User: A binder must replace the water on a protein surface with partners that suit its charged, polar and oily groups alike. How can a 92-residue minibinder do that on a MarR family DNA-binding transcriptional regulator from Thermodesulfobacteriota?

Target: MEKLTENLQEPTLGQLLAQVSRLIGRHRQLKLASIGLHHAQGMILSLLCRNDGMSQMELGHALHIRPPTATNTLQRMERDGWIMRQRDPADHRLVRVYLSDKAKDFHEEIRLSFHELDQELNSILDAQERETLRACLEKVNDYLTATVVKHVVDEEIR

Starting binder: MSREELKAALEKTFLNYHAVKSALFASGYEGDPGGQWAHAELHNQLRTILDEMAKEFSDDPKMQKLIKELKEALDNNASFKVLQRIHDKIQQ

Folding the sequences together gives this model.
């Protein structure tokens, strides 16, 4: 009779993927901190880099940030010179948010900081390993995406 | 990219977006910074694809209206049902 214990079990692929995903998130947090940005600020800059002029309300909705938190975050970013806010001349109820000159000067540095992990992966995985990993991750992603979407089509909740 | 390639890219990215958003809802959102970032990136990808579609379909006023409607619905966090309905019309 073979005795099975938790100490003898290897992590499943699902457990490894969850751990790696958490570590990737921590890596990103550390990189943002090294350039003086918090998580929410980094996401706001990422959205504005492609969608300059989004309203404060639209940013809050897209990032799922409660209105008081969004206001406080944007006020700090404006004080620190990352963004500018101005009332929309066509609809005075809207506050539009724009990248500052400082943020535009840092645009590529900020964008590249989100891809630094890929550069580091090039140092620990060879080209064949990277291609195989990508293919496997894409297969898993496609399967899980299809499964999740099938179960939530008419029951979507924010 | 061709019109068909853009529609295919939109559909694939739209499905990933819904899957990630559903996972964020299930996890409670604030406890999942990695999911928050994935959601924001997929939102950016969707807007980029829609902007390219607007250029490619510049001669199609009905498509222009639908693209604008989907962009606004995305930015205002519309329900899956609303987003899916607009997306289906774009794919027709």
């Amino acid at each position: 009779m073979e005795k099975l214990t938790e100490n003898l079990q290897e992590p499943t692929l699902g457990q490894l993927l969850a751990q790696v995903s958490r570590l990737i998130g921590r890596h990103r947090q550390l990189k943002l901190a090294s350039i003086g940005l918090h998580h929410a600020q980094g996401m706001i800059l990422s959205l504005l880099c492609r969608n300059d002029g989004m309203s404060q309300m639209e940013l809050g909705h897209a990032l799922h940030i409660r209105p008081p938190t969004a206001t406080n975050t944007l006020q700090r970013m404006e004080r620190d010179g990352w963004i500018m806010r101005q009332r929309d001349p066509a609809d005075h109820r809207l506050v539009r948010v724009y990248l500052s000159d400082k943020a535009k000067d840092f645009h590529e540095e900020i964008r590249l900081s989100f891809h630094e992990l890929d550069q580091e992966l090039n140092s620990i995985l060879d080209a064949q390993e990277r291609e195989t990993l990508r293919a496997c991750l894409e297969k898993v992603n496609d399967y899980l995406t299809a499964t999740v979407v099938k179960h939530v089509v008419d029951e979507e909740i924010r | 990219m061709s019109r068909e390639e853009l529609k295919a890219a939109l559909e694939k990215t739209f499905l990933n977006y819904h899957a990630v958003k559903s996972a964020l809802f299930a996890s409670g959102y604030e406890g999942d910074p990695g999911g928050q970032w994935a959601h924001a990136e997929l939102h950016n990808q969707l807007r980029t694809i829609l902007d390219e579609m607007a250029k490619e379909f510049s001669d199609d006023p009905k498509m222009q209206k639908l693209i604008k409607e989907l962009k606004e619905a995305l930015d205002n966090n519309a329900s899956f049902k609303v987003l899916q309905r607009i997306h289906d019309k774009i794919q027709q």

Reply: We can compare binder mutations against the template, meaning the best design so far. All structures and outcomes here are computed predictions, not laboratory measurements.

User: The first trial changes Phe25 to Met and Tyr29 to Phe. Phe25 has no steady contact, while Tyr29 rests against target His64. What is the expected outcome?

Reply: Probably unchanged binding, so the template stays. Both new residues touch His64, apparently to no net benefit.

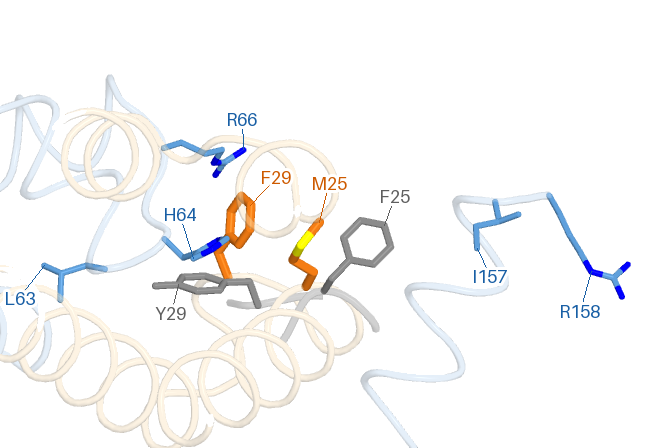
Phe25 to Met and Tyr29 to Phe near target His64, with old side chains gray, new ones orange and target residues blue. Only one of the repeated predictions is pictured each time, with dashes for its possible hydrogen bonds; the text counts only contacts that most of the models share.

User: Binder Asn77 lies against target His61. Would the Asn77 to Gly variant be expected to bind less well than the template?

Reply: No, comparable binding is predicted. Glycine only grazes His61, suggesting that the asparagine contact is dispensable.

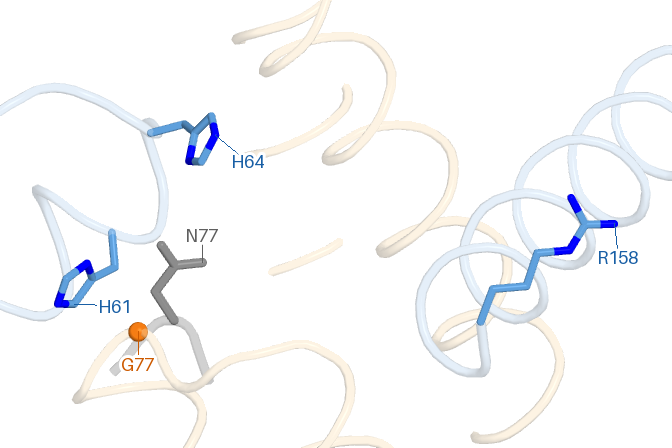
Asn77 to Gly near target His61 and His64.

User: Binder Thr48 hydrogen-bonds to target Arg50. Is predicted binding worse or better with Thr48 to Tyr?

Reply: Neither, as modelled. Tyrosine finds no lasting partner, but binder Glu41 forms a salt bridge with Arg50, which may compensate.

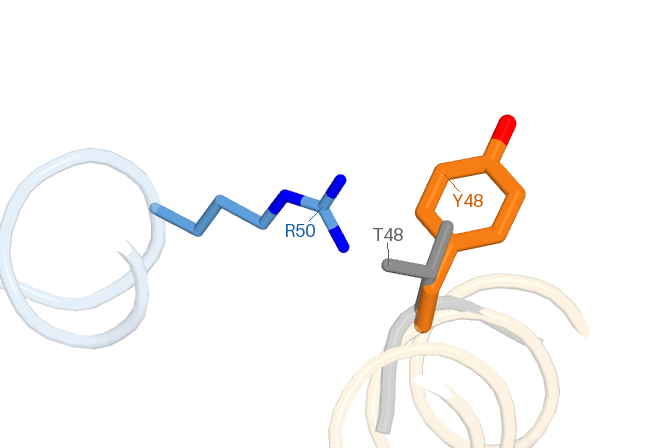
Thr48 to Tyr near target Arg50.

User: Binder Phe80, in helix 4, meets target Val152 and Glu156. True or false: Phe80 to Arg would outperform the template.

Reply: False, it is predicted to underperform. Arginine cannot be placed reliably, but a charged group is plausibly a poor substitute for a ring against valine.

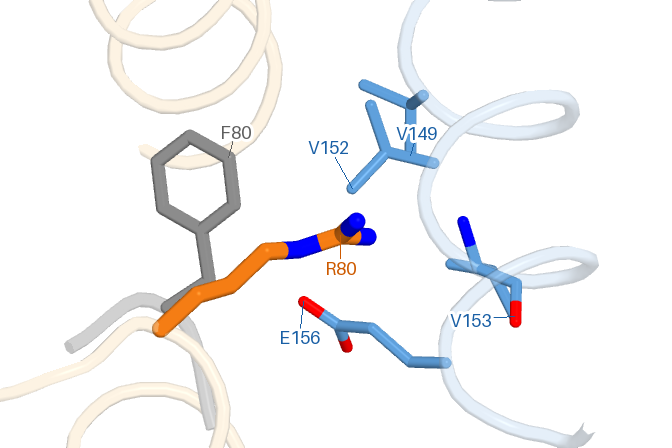
Phe80 to Arg near target Val149, Val152, Val153 and Glu156.

User: Binder Asn16 hydrogen-bonds to target Asn141 and Thr145, and Tyr29 touches target His64. Does Asn16 to Arg with Tyr29 to Phe improve recognition?

Reply: No, predicted recognition is unaffected. Arg16 forms salt bridges with target Glu138 and Asp142, and Phe29 stays against His64. The bridges may merely replace the lost hydrogen bonds.

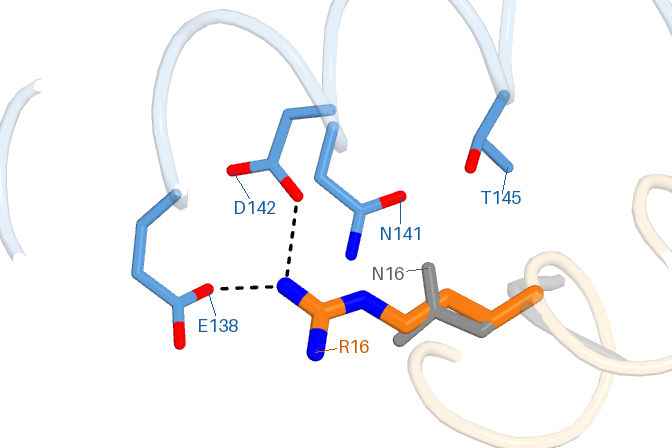
Asn16 to Arg near target Glu138, Asn141, Asp142 and Thr145.

User: Binder Trp37, in helix 2, sits among target Arg28, Leu32, Gly42, Met43 and Phe114. How would predicted binding shift with Trp37 to Arg?

Reply: It would likely weaken greatly, and the new arrangement is uncertain. This largely oily pocket presumably suits a broad ring much better than a positive charge, especially beside Arg28.

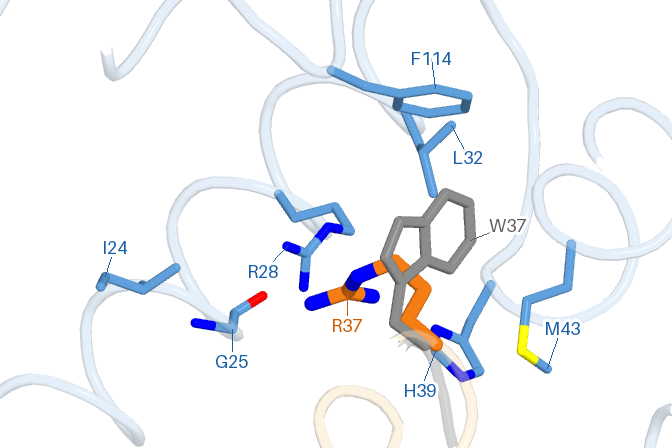
Trp37 to Arg, laid onto the template's pose, near target Arg28, Leu32, Met43 and Phe114.

User: Binder Asn76 skims target Glu58 and His61, and Asn77 leans on that histidine. What is expected from Asn76 to Leu with Asn77 to Thr?

Reply: Much diminished binding is predicted, with no dependable geometry to explain it. The turn out of helix 3 may favor backbone shapes that asparagine and glycine adopt easily, but neither mutation can be blamed alone.

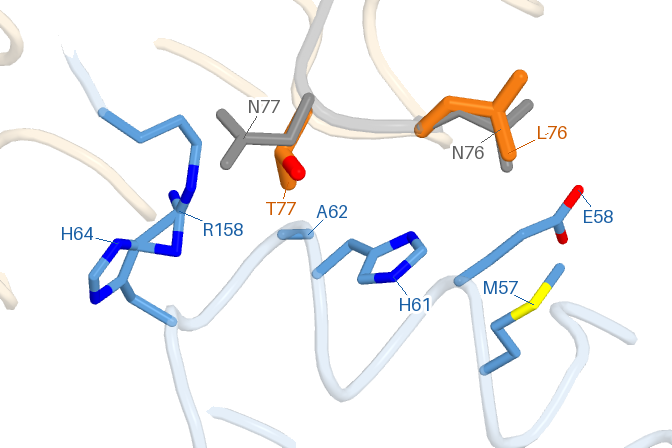
Asn76 to Leu and Asn77 to Thr, laid onto the template's pose, near target Glu58 and His61.

User: Binder Phe25 and Ala78 lack steady contacts. Is Phe25 to Tyr with Ala78 to Tyr expected to bind less well than the template?

Reply: No, similar binding is expected, and the starting design remains the template. Tyr25 reaches target His64 without evident gain, while Tyr78 engages nothing consistently.

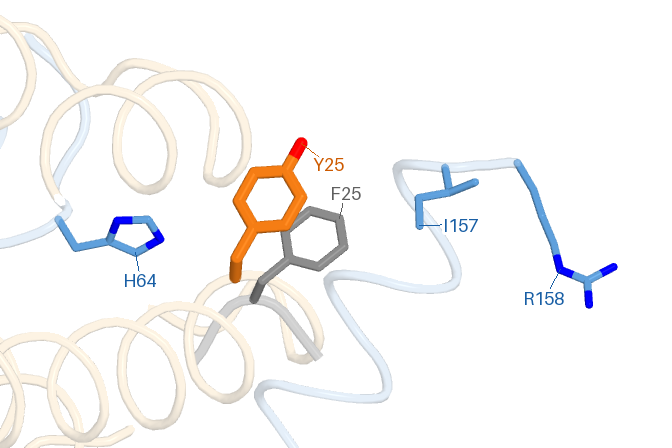
Phe25 to Tyr near target His64, Ile157 and Arg158.

User: Is modelled binding worse or better with Phe25 to Asn and Asn77 to Gly, replacing the unengaged ring and the contact with target His61?

Reply: Better, by prediction, and both mutations enter the template. Asn25 hydrogen-bonds to target His64, while Gly77 brushes His61. Since Gly77 alone tied, Asn25 likely makes the difference, perhaps with its help. A small amide may suit this histidine better than the methionine or tyrosine tried earlier.

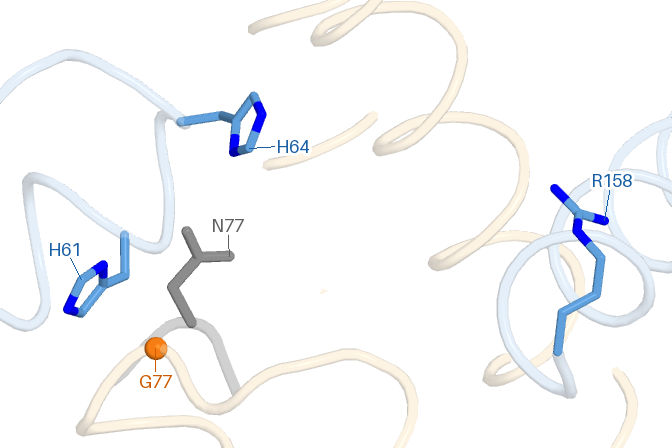
Asn77 to Gly near target His61, His64 and Arg158.

User: Binder Gly77 hardly reaches target His61. True or false: Gly77 to Lys would outperform the template.

Reply: False, it is expected to underperform, so glycine stays. Lysine lies against His61, and the backbone of binder Asp75 hydrogen-bonds to that residue. These added contacts do not explain the loss; the loop may prefer glycine or asparagine for its shape.

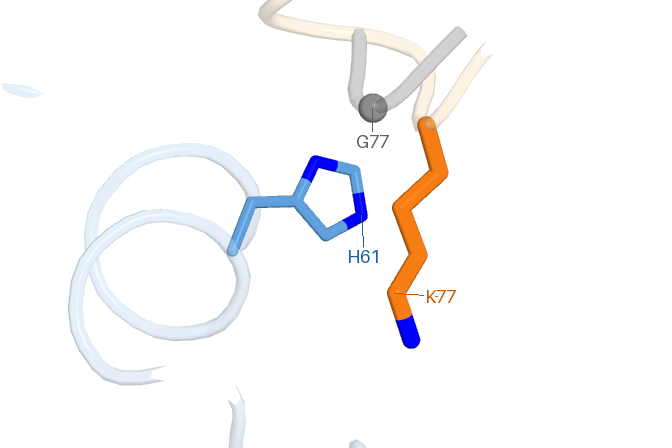
Gly77 to Lys near target His61.

User: Binder Ala40 touches target Leu47 and shares a backbone hydrogen bond with target Ala62, while binder Glu41 pairs with target Arg50. Does Ala40 to Gly with Glu41 to His improve recognition?

Reply: No, modelled recognition worsens. Gly40 makes only glancing contacts, and His41 has no steady partner. Lost packing, the lost salt bridge or a more flexible helix could each contribute.

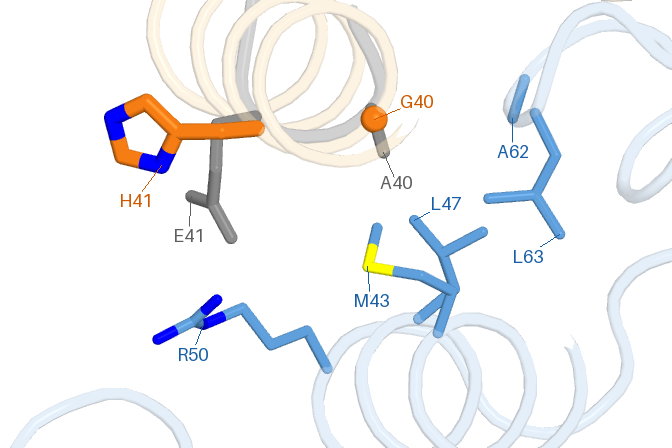
Ala40 to Gly and Glu41 to His near target Leu47, Arg50 and Ala62.

User: Binder Leu24 rests on target His64. How would predicted binding shift with Leu24 to Asn?

Reply: It would probably not shift. Asparagine keeps that contact, so an oily side chain seems unnecessary here.

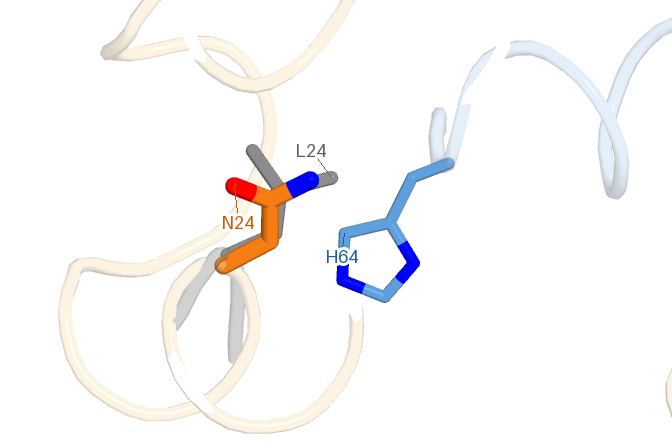
Leu24 to Asn near target His64.

User: Binder Ala19 meets target Thr145 and Val148, and binder Leu74 grazes target His61. What is expected from Ala19 to Ser with Leu74 to His?

Reply: Probably unchanged binding, so neither is kept. Ser19 retains the packing and hydrogen-bonds to Thr145, while His74 has no stable contact. The new bond may only repay the cost of taking a hydroxyl out of water.

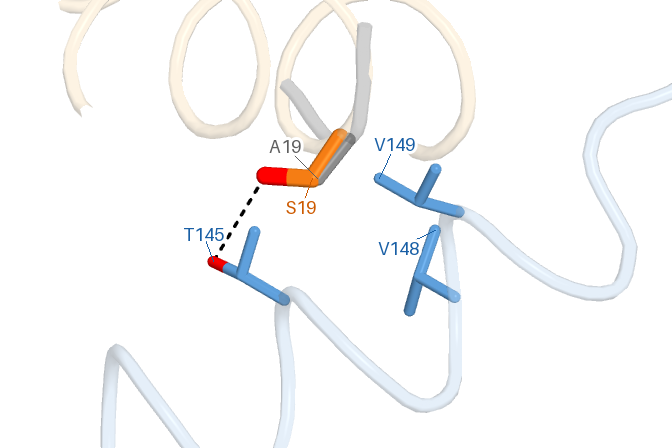
Ala19 to Ser near target Thr145, Val148 and Val149.

User: Binder Asp75, in helix 3, sits against target Glu58, which is also negative. Would the Asp75 to Ala variant be expected to bind less well than the template?

Reply: No, it is predicted to bind better, and this becomes the template. Alanine still touches Glu58, binder His43 now hydrogen-bonds to it, and binder Arg47 settles against it. Removing charge repulsion is the likely benefit.

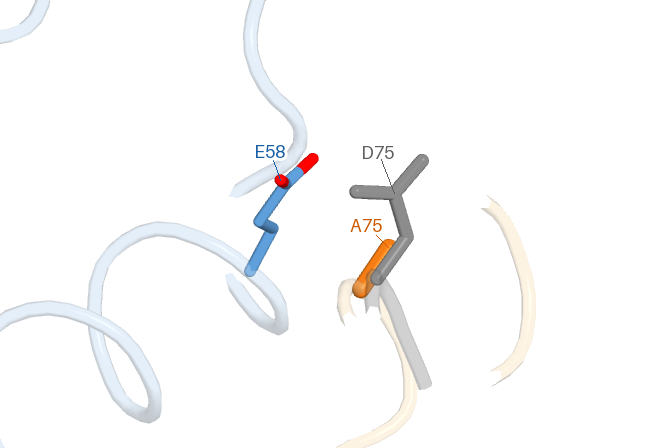
Asp75 to Ala near target Glu58.

User: In this template, neither Tyr29 nor Gln84 contacts the target steadily. Is predicted binding worse or better with Tyr29 to Gly and Gln84 to Phe?

Reply: Better, as computed, and both carry forward. Gly29, in a loop, skims target His64, while Phe84 in helix 4 meets target Val149. Covering that valine plausibly helps, though the two mutations' effects are not separated.

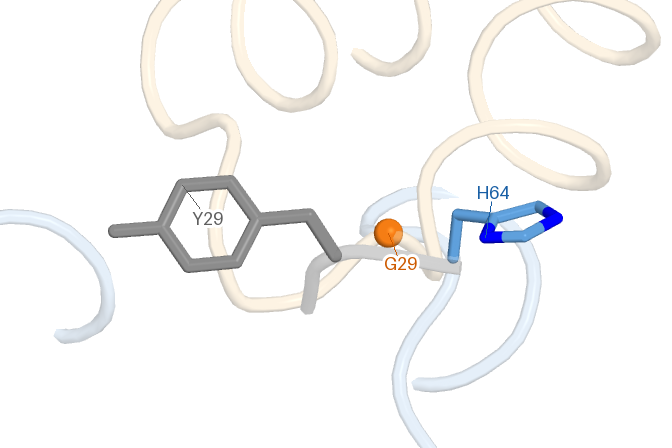
Tyr29 to Gly near target His64.

User: Binder His18, in helix 1, has no consistent target partner. True or false: His18 to Val would outperform the template.

Reply: True, according to the prediction, so Val18 joins the template. It nestles against target Val149 and Val152. Binder Phe80 trades target Val153 for Ile157, and binder Phe84 reaches both. Valine seems to complete a hydrophobic cluster along this target helix.

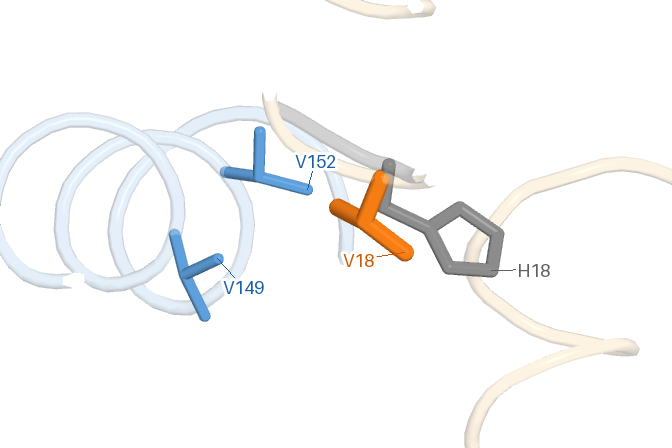
His18 to Val near target Val149 and Val152.

User: Binder Trp37 contacts target Arg28, Met43 and Phe114, and binder Lys81 touches target Ile157. Does Trp37 to Tyr with Lys81 to Arg improve recognition?

Reply: No, predicted recognition is unaffected, and the template stays. Tyr37 keeps those neighbors, and Arg81 adds hydrogen bonds to the backbone of target Ile157 and Arg158. The pocket appears to accept another aromatic ring, although opposing effects could cancel.

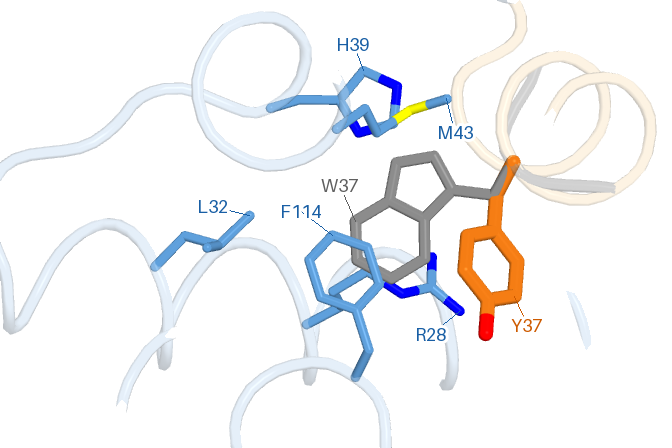
Trp37 to Tyr near target Arg28, Met43 and Phe114.

User: Which design is best overall?

Reply: The one combining His18 to Val, Phe25 to Asn, Tyr29 to Gly, Asp75 to Ala, Asn77 to Gly and Gln84 to Phe. It is predicted to bind far better than the start, with a confidently modelled interface.

Final binder: MSREELKAALEKTFLNYVAVKSALNASGGEGDPGGQWAHAELHNQLRTILDEMAKEFSDDPKMQKLIKELKEALANGASFKVLFRIHDKIQQ

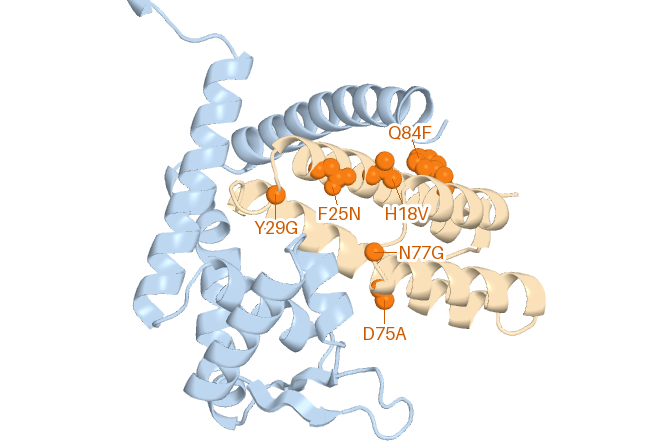
The final complex, with the target pale blue, the binder pale orange and side chains that differ from the start as orange spheres.

User: What does this target want from a binder?

Reply: The predictions favor an aromatic ring at binder position 37, against target Met43 and Phe114, and hydrophobic side chains at 15, 18, 80 and probably 84, along the target's stretch from Val149 to Ile157.

Around these, they favor matched polar groups: binder Asn25 with target His64, binder Glu41 with target Arg50, and binder His43 and Arg47 with target Glu58. The preferred binder also has alanine at 40 and 75, asparagine at 76, and glycine at 29 and 77.

They argue against arginine at 37 or 80, aspartate at 75 and lysine at 77, and against pairing Leu76 with Thr77 or Gly40 with His41. Extra hydrogen bonds or salt bridges do not by themselves ensure better predicted binding.